# Designing an antibody Fv against a Terrimonas ferruginea thioredoxin family protein

Target sequence: MRTIICACLLWALPAWSQSAAFSDIMNNALKENKPVVISFSGSDWCLPCMRMHKEIFDTDRFRQATAGYGFYNADFPRRKKNMPAEAVRAVNDSLAARFNPEGKFPFTVVISPAGKLIHSWEGFPDSGIESFYATLQTIRNDYGK

Starting Fv: VH: QVQLQQSGAELVKPGASVKLSCKASGYTFTNYHLYWVKQRPGQGLEWIGEINPGNGNTNFNEKFKSKATLTVDKSSSTAYMQLSSLTSEDSAVYYCTRLPPDSYWGQGTLVTVSA VL: DIQMTQSPASLSVSVGETVTITCRASENIVKLLAWYQQKQGKSPQLLVYAADNLNDGVPSRFSGSGSGTQYSLKINSLQSEDFGSYYCQHYFFPPWTFGGGTKLEIK

This is the structural model for those sequences.
Amino acid sequence: MRTIICACLLWALPAWSQSAAFSDIMNNALKENKPVVISFSGSDWCLPCMRMHKEIFDTDRFRQATAGYGFYNADFPRRKKNMPAEAVRAVNDSLAARFNPEGKFPFTVVISPAGKLIHSWEGFPDSGIESFYATLQTIRNDYGK
Amino acid sequence: QVQLQQSGAELVKPGASVKLSCKASGYTFTNYHLYWVKQRPGQGLEWIGEINPGNGNTNFNEKFKSKATLTVDKSSSTAYMQLSSLTSEDSAVYYCTRLPPDSYWGQGTLVTVSA
Amino acid sequence: DIQMTQSPASLSVSVGETVTITCRASENIVKLLAWYQQKQGKSPQLLVYAADNLNDGVPSRFSGSGSGTQYSLKINSLQSEDFGSYYCQHYFFPPWTFGGGTKLEIK
Repeated sequence: MRTIICACLLWALPAWSQSAAFSDIMNNALKENKPVVISFSGSDWCLPCMRMHKEIFDTDRFRQATAGYGFYNADFPRRKKNMPAEAVRAVNDSLAARFNPEGKFPFTVVISPAGKLIHSWEGFPDSGIESFYATLQTIRNDYGK
Repeated sequence: QVQLQQSGAELVKPGASVKLSCKASGYTFTNYHLYWVKQRPGQGLEWIGEINPGNGNTNFNEKFKSKATLTVDKSSSTAYMQLSSLTSEDSAVYYCTRLPPDSYWGQGTLVTVSA
Repeated sequence: DIQMTQSPASLSVSVGETVTITCRASENIVKLLAWYQQKQGKSPQLLVYAADNLNDGVPSRFSGSGSGTQYSLKINSLQSEDFGSYYCQHYFFPPWTFGGGTKLEIK
């Protein structure tokens, strides 16, 4: 069996790898009355951010816990080749100025569909992982459905 | 069809309070925020505040935080705004509305504050 | 607070002309911007949301555009029913301020 065929199929799908724009996430959140999680990350330098994505954001538990949420990752890479498009950087800078003015990484916030800060977490929630998920459930129960 | 039916015009004296109503129909009342907007004659529009009818949580423009109180009655699908300590600056048309993208506006309630 | 600067304050034009109304935000509002039309004695009506999405039932001669801090409403081939006042509003972070308005009058 040629495993290269599977690799070639994966290699042929680069055009599908786009994230929803923050404005699209917020307009959907308003329409559906959903809170939004914003993650402030440094994808190519922030080791605790990489751990946060691997152990929380990329898990089935997190997907289930945030099924009634919008999710936006505001990435702040340091390597030139990893920089997002200028328009995306401008959005991420605006979000950080409002919600992460001290420039903490990782930093995670929940905002209402109307853009009001509901909750924030500084760093990886080592001893607070169950509290982290309990808080997400409590917030979700306050919204709409 | 979505409708926001507001209460009738009010003529009130300075220092009094008034309670305006906004009755919603044609949608699930508790699923959408409502907000209130003020328009003085010859002036633009000012956002007063919002309420989540599902849980009663409110958010206000700081300018109106001590002036306006927002409540809901879920059983009648009705939102209320109480304006307190009325002055001539409070004479305006007041609208209730839903947020974009699904924006709907009430017909407005004229409040006149006169000695 | 995010300030919205709308221009012009008034405009006198003829039926059939094309007009552009602009709104500038004091900071990036990430295309979370609405345009409203208000005819005299009536409540405002939504024309455009998310900067460039036409609301249901709005004629295609209306269009919105912009991003960041600069936004425009364009009316092509102006009709007699288009005269009235126009307002932009951001709905990014509270308070959700309105532009000062544009009165569109028949020449």

Numbering is sequential along each chain shown. Binder residues are always labelled heavy or light, and all others belong to the target.

The site combines helical surface, including F22, L30, V91, L95, R98 and F99, with loops at N33, P113 to K116 and Y143 to K145. The starting Fv meets it mainly through CDR-L1, CDR-L3 and CDR-H3. All structures and binding outcomes here are computed predictions rather than measurements.

Each variant is built on and compared with the template, meaning the best design so far.

## 1. Light N28->E and light F93->I

Relative to the template, these swaps are predicted to disfavor complex formation. Light N28 in CDR-L1 grazes A90, V91 and S94, while light F93 in CDR-L3 rests against R98, F99 and G115. The variant cannot be placed reliably, so the contacts do not show whether the added charge or the smaller hydrophobe is responsible. Neither is kept.

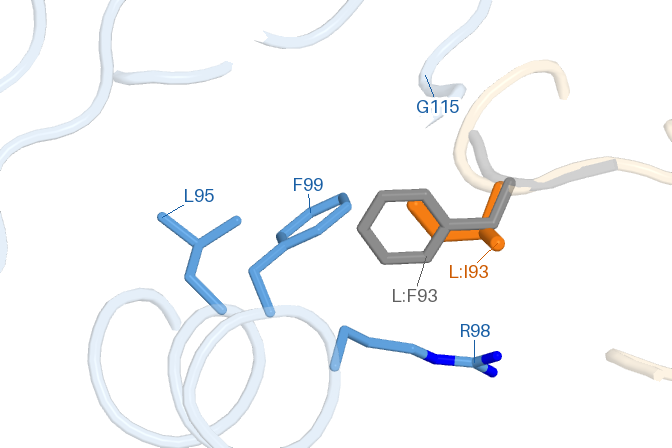
Light F93->I, with the old side chain gray, the new one orange and target L95, R98, F99 and G115 blue. Only one of the repeated predictions is pictured each time, with dashes for its possible hydrogen bonds; the text goes by what most predictions agree on, which may be fewer bonds.

## 2. Light Y49->R

This swap is evaluated for its effect on binding, and the computed call is strongly unfavorable. Light Y49 is a framework residue that only brushes N27, which hardly explains why the variant has no dependable bound structure. The ring may support the neighboring loops in a way that flexible, charged arginine cannot. Tyrosine stays.

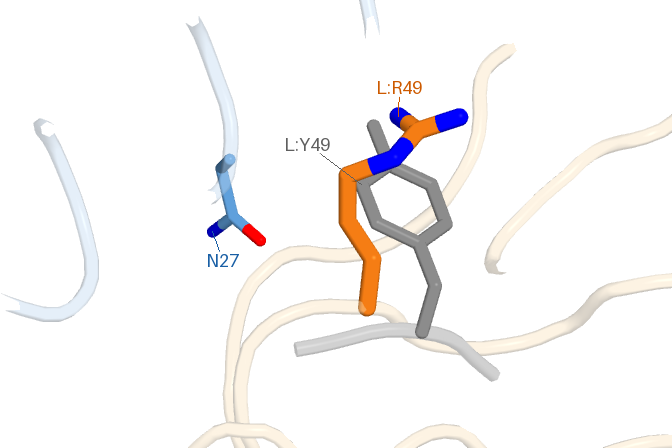
Light Y49->R beside target N27.

## 3. Light E27->T and light V30->I

Making these CDR-L1 swaps is expected to leave a weaker binder. In the template, light E27 forms a salt bridge with R98, and light V30 sits against F22 and V91. Threonine gives up the charge pairing and isoleucine may crowd the patch, but the variant's placement is too uncertain to tell which matters. Both are dropped.

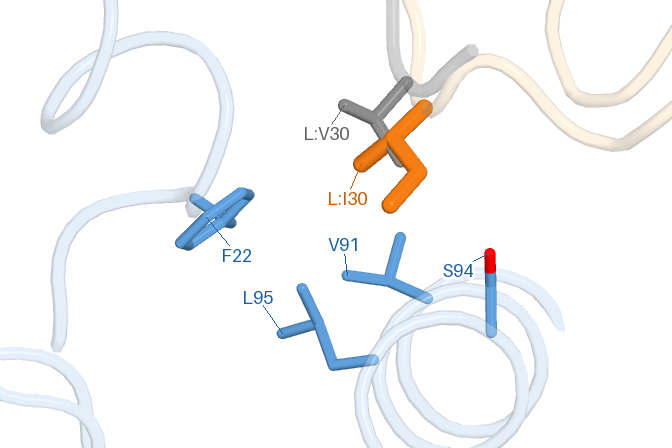
Light V30->I near target F22, V91, S94 and L95.

## 4. Heavy N31->R

With this CDR-H1 swap, predicted binding is flat against the template. Asparagine skims N33, G144 and K145. Arginine lies along K145, hydrogen bonds to that residue's backbone, and uses its own backbone to bond with N33. The cost of ordering a long side chain may cancel these gains, and the template stands.

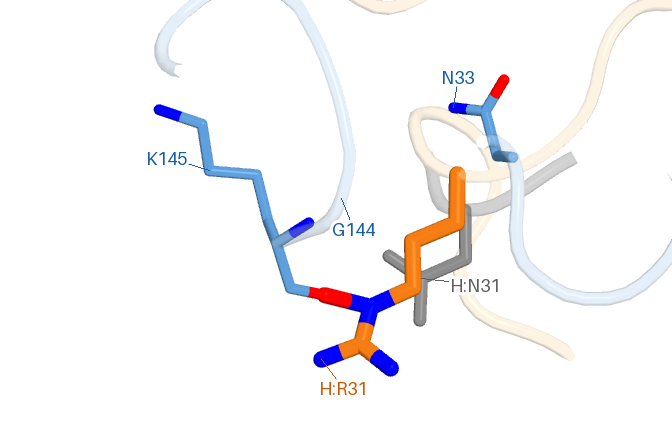
Heavy N31->R near target N33, G144 and K145.

## 5. Light Y91->R and light F93->K

Here the prediction is that the variant binds far worse. Light Y91 hydrogen bonds to N27 and leans on L30, while light F93 covers R98, F99 and G115. No convincing complex emerges after the swaps. Positive charges in CDR-L3 probably suit neither the hydrophobic surface nor nearby R98, and the pair is discarded.

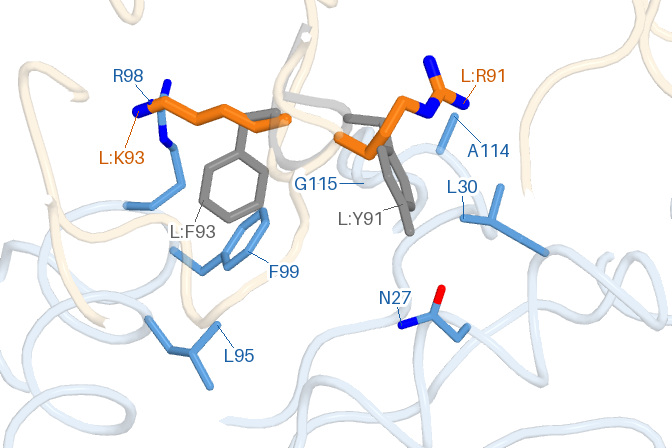
Light Y91->R and light F93->K laid onto the template's pose, with target N27, L30, R98 and F99.

## 6. Light F92->R and light F93->Y

Compared with the template, this pair is predicted to strongly disfavor complex formation. Light F92 in CDR-L3 normally nestles against F22 and L95, with light F93 next door on R98, F99 and G115. The new contacts are unresolved. Arginine on a nonpolar patch is a plausible cause, though the added tyrosine hydroxyl may contribute. Neither carries forward.

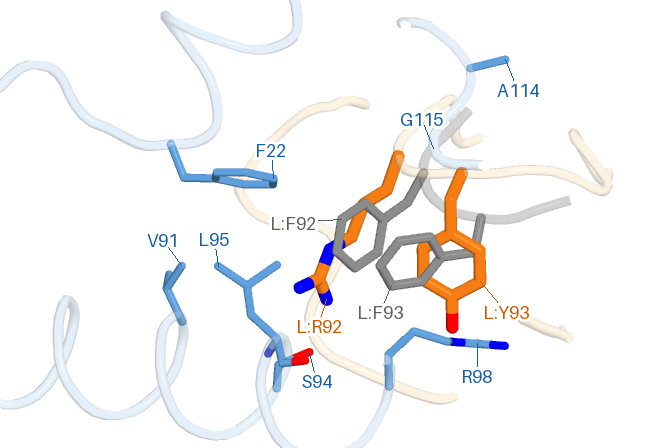
Light F92->R and light F93->Y laid onto the template's pose, with target F22, L95, R98 and G115.

## 7. Heavy E50->L and light F92->V

The computed call on binding for this pair is strongly unfavorable. Heavy E50 in CDR-H2 has only marginal contact with A114, whereas light F92 engages F22 and L95. The variant finds no trustworthy position on the target. Valine may be too short to replace the ring, although removing the glutamate could also matter. The template is unchanged.

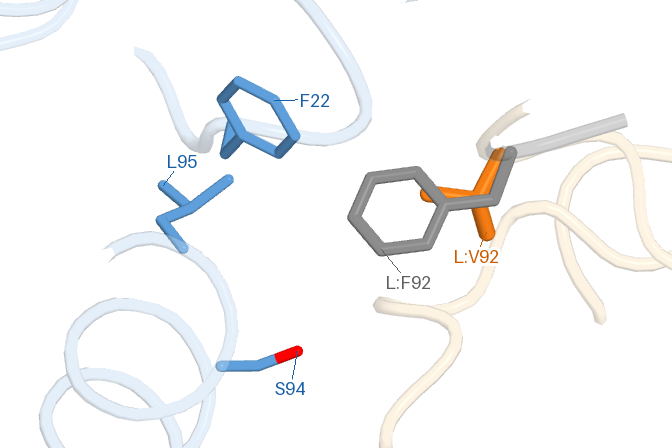
Light F92->V near target F22, S94 and L95.

## 8. Heavy N31->H and light F92->V

Swapping in these residues is expected to give a much weaker binder. Heavy N31 starts at the fringe of N33, G144 and K145, light F92 starts on F22 and L95, and neither replacement can be located reliably. Because heavy N31 tolerates arginine, suspicion falls on losing the light F92 ring, though that swap is not isolated. Both are set aside.

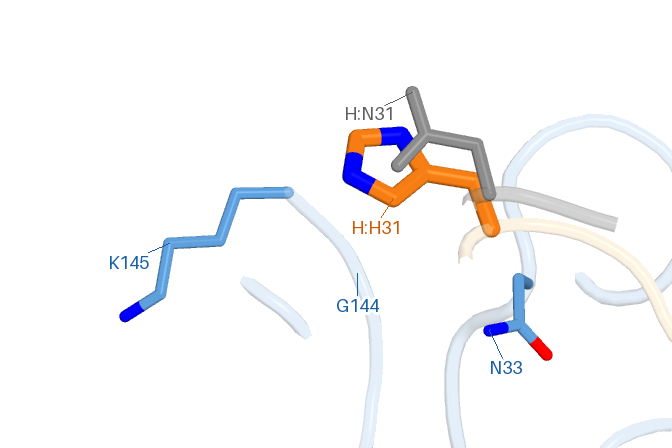
Heavy N31->H near target N33, G144 and K145.

## 9. Heavy T58->S

With this CDR-H2 swap, modelled binding is level with the template. Threonine only just reaches K116, and serine makes no lasting target contact. The missing methyl group seems to matter little, and threonine is retained.

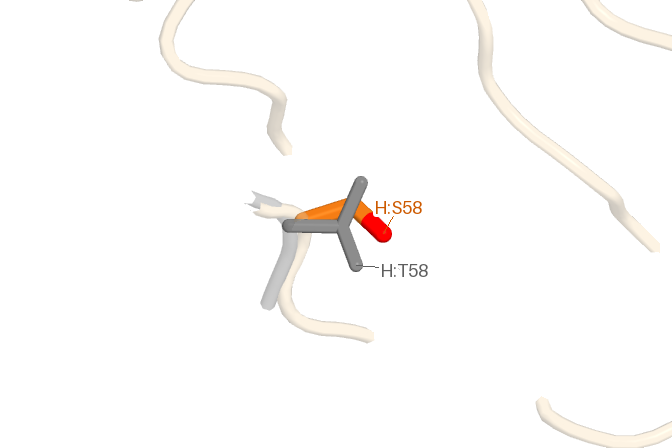
Heavy T58->S, with no target residue close enough to draw.

## 10. Light F92->V and light F93->I

The upshot for this variant is far worse predicted binding. The two CDR-L3 rings together cover F22, L95, R98, F99 and G115, and without them the binding mode is unclear. Both replacements are nonpolar, which suggests that size and shape matter here as well as hydrophobicity. Neither is adopted.

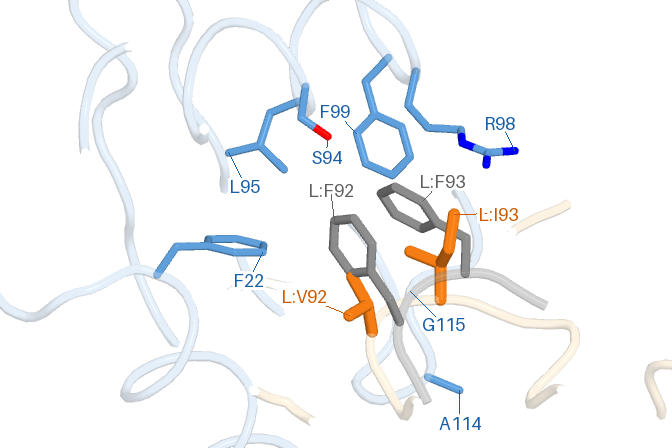
Light F92->V and light F93->I laid onto the template's pose, with target F22, L95, R98 and F99.

## 11. Heavy Y32->Q and heavy G54->K

Relative to the template, these swaps are predicted to favor complex formation. In CDR-H1, heavy Y32 scarcely meets K31, while glutamine hydrogen bonds to the K31 backbone. In CDR-H2, heavy G54 has no persistent contact, while lysine lies against D142 and Y143 and bonds to the Y143 backbone. Flexible polar side chains appear to suit this exposed main chain, though neither swap can be credited alone. This variant becomes the template.

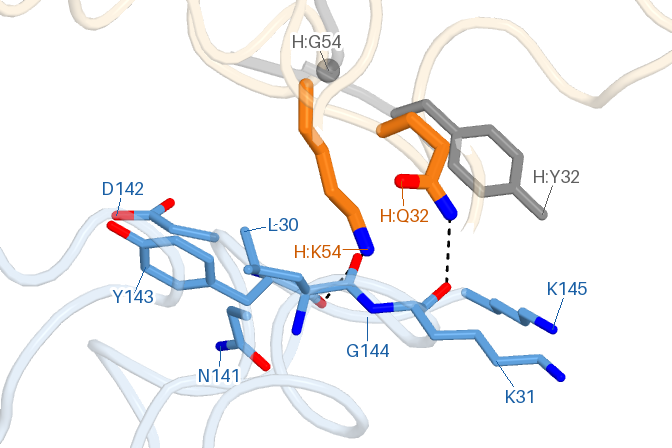
Heavy G54->K and heavy Y32->Q near target K31, D142 and Y143.

## 12. Heavy L99->P

Assessed for its effect on binding, this CDR-H3 swap gets a strongly favorable prediction. Heavy L99 touches L30 in the starting design but has no stable contact in the current template. Proline restores contact with L30.

Elsewhere, heavy N52 and the backbone of heavy T30 gain hydrogen bonds to N33, and heavy N55 bonds to the D142 backbone, while heavy K54 loses its bond to the Y143 backbone. Proline's rigidity may shape the loop so that the whole heavy chain seats better. The swap joins the template.

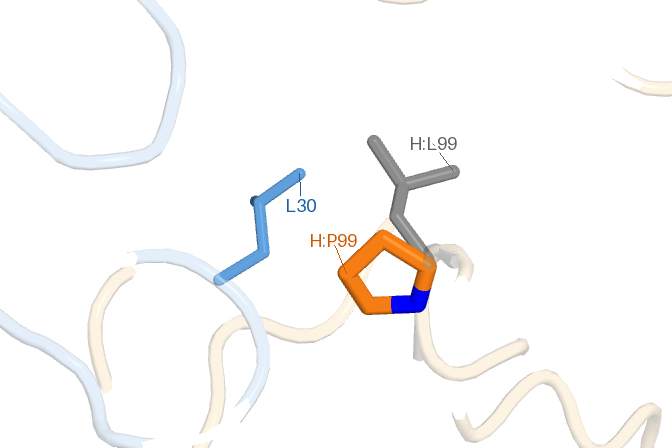
Heavy L99->P beside target L30.

## 13. Heavy N55->S and light F93->V

Making these swaps is expected to yield a stronger binder. Heavy S55 in CDR-H2 stays against D142 but lacks asparagine's hydrogen bond to the target backbone. Light V93 keeps the ring's contacts with R98 and F99.

Nearby, light F92 now reaches R98, light P94 meets K116, and light W96 hydrogen bonds to the A114 backbone. Heavy K54 loses a bond to the K145 backbone. Compact valine may let CDR-L3 settle closer, but its effect cannot be separated from the serine's. Both enter the template.

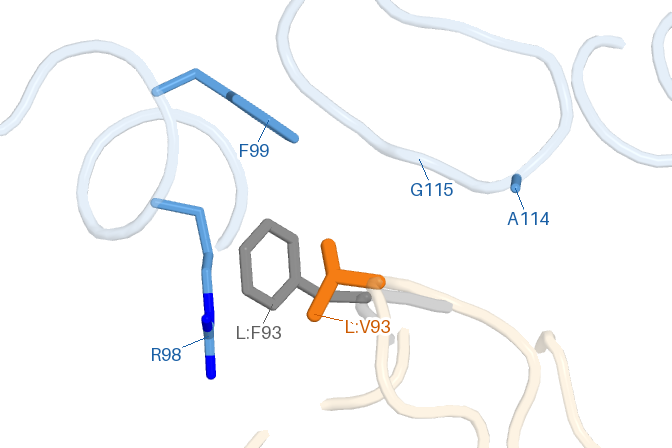
Light F93->V near target R98, F99, A114 and G115.

## 14. Heavy K54->I and heavy P101->R

With this pair, predicted binding is flat against the template. Isoleucine preserves contact with D142 and Y143 but lacks the hydrogen bonds that heavy K54 now makes to the Y143 and G144 backbone. In CDR-H3, arginine trades proline's contacts with N27 and K31 for a hydrogen bond to target N28.

Heavy D102 gains a salt bridge with K31, while heavy N31 leaves K145 and light V93 leaves F99. Gains and losses seem to balance, and neither swap is kept.

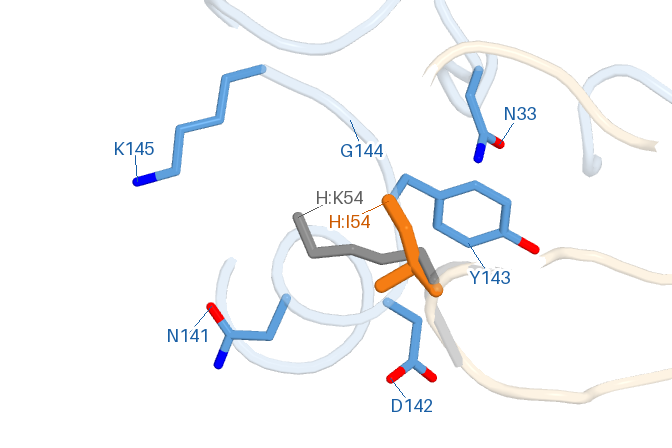
Heavy K54->I near target D142, Y143 and G144.

## 15. Heavy Q32->Y and heavy K54->G

Here the prediction is that the variant, which undoes the swaps of variant 11, binds worse. Tyrosine rests on K31 as glutamine does, but glycine only grazes D142, giving up lysine's packing and hydrogen bonds along D142 to G144. Heavy N52 also loses its bond to N33, and light V93 its contact with F99. The contacts point toward the missing lysine without isolating it. The template stands.

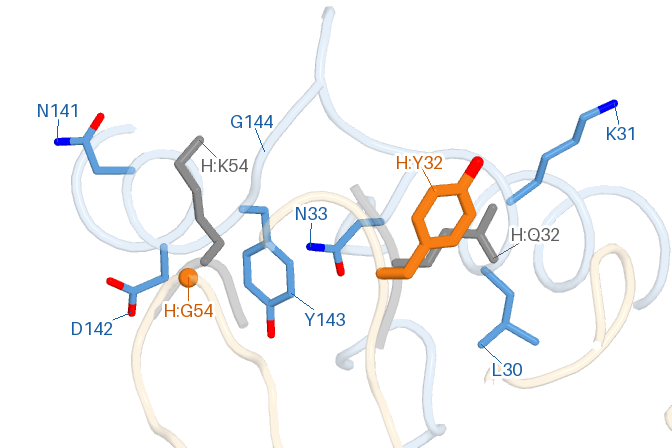
Heavy K54->G and heavy Q32->Y near target K31, N33, D142, Y143 and G144.

## 16. Heavy N59->S and light Y91->F

Relative to the template, these swaps are predicted to leave complex formation about the same. Heavy N59 in CDR-H2 lies against K116, which serine hardly reaches. Light Y91 hydrogen bonds to N27 and sits against N27 and L30, whereas phenylalanine holds no consistent contact. The contacts do not explain why these losses cost so little. Neither swap is retained.

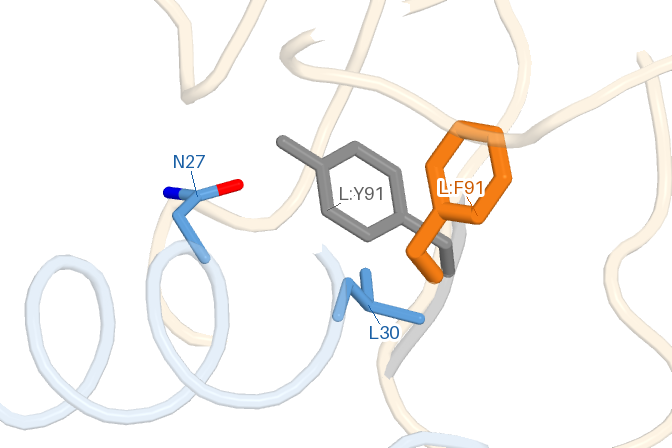
Light Y91->F near target N27 and L30.

## The best design

The best design is variant 13, which is predicted to bind far better than the start. It carries heavy Y32->Q, heavy G54->K, heavy N55->S, heavy L99->P and light F93->V.

Final Fv: VH: QVQLQQSGAELVKPGASVKLSCKASGYTFTNQHLYWVKQRPGQGLEWIGEINPKSGNTNFNEKFKSKATLTVDKSSSTAYMQLSSLTSEDSAVYYCTRPPPDSYWGQGTLVTVSA VL: DIQMTQSPASLSVSVGETVTITCRASENIVKLLAWYQQKQGKSPQLLVYAADNLNDGVPSRFSGSGSGTQYSLKINSLQSEDFGSYYCQHYFVPPWTFGGGTKLEIK

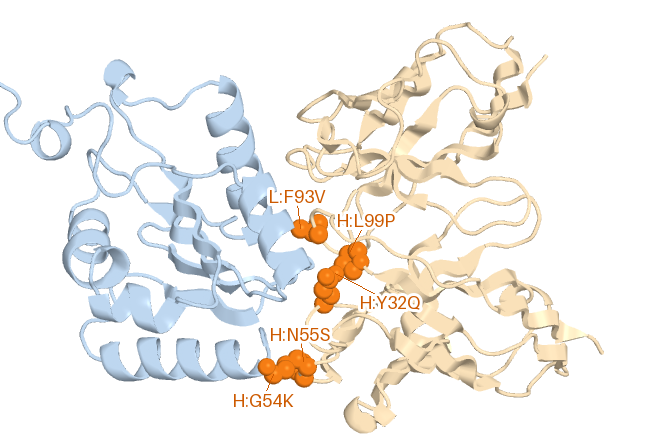
The final complex, with the target pale blue, the binder pale orange and side chains that differ from the start as orange spheres.

## What this target wants

The predictions favor nonpolar cover for the helices: an aromatic light F92 on F22 and L95, compact light V30 on F22 and V91, and light V93 on R98 and F99. Acidic light E27 pairs with R98, and light W96 spans L30 and A114. Rigid heavy P99 against L30 is the only gain traced to a single swap.

Around K31, N33 and the target's C-terminal end, the predictions favor polar partners, including heavy Q32, heavy H33, heavy N52 and a long hydrogen bond donor such as heavy K54, although isoleucine there is tolerated alongside heavy P101->R. There is also some latitude at heavy N31, heavy T58 and heavy N59, and the light Y91 hydroxyl appears dispensable.

The predictions argue against shrinking light F92, replacing the aromatics from light Y91 to light F93 with positive charges, and putting arginine at light Y49. Only the last of these rests on an isolated swap.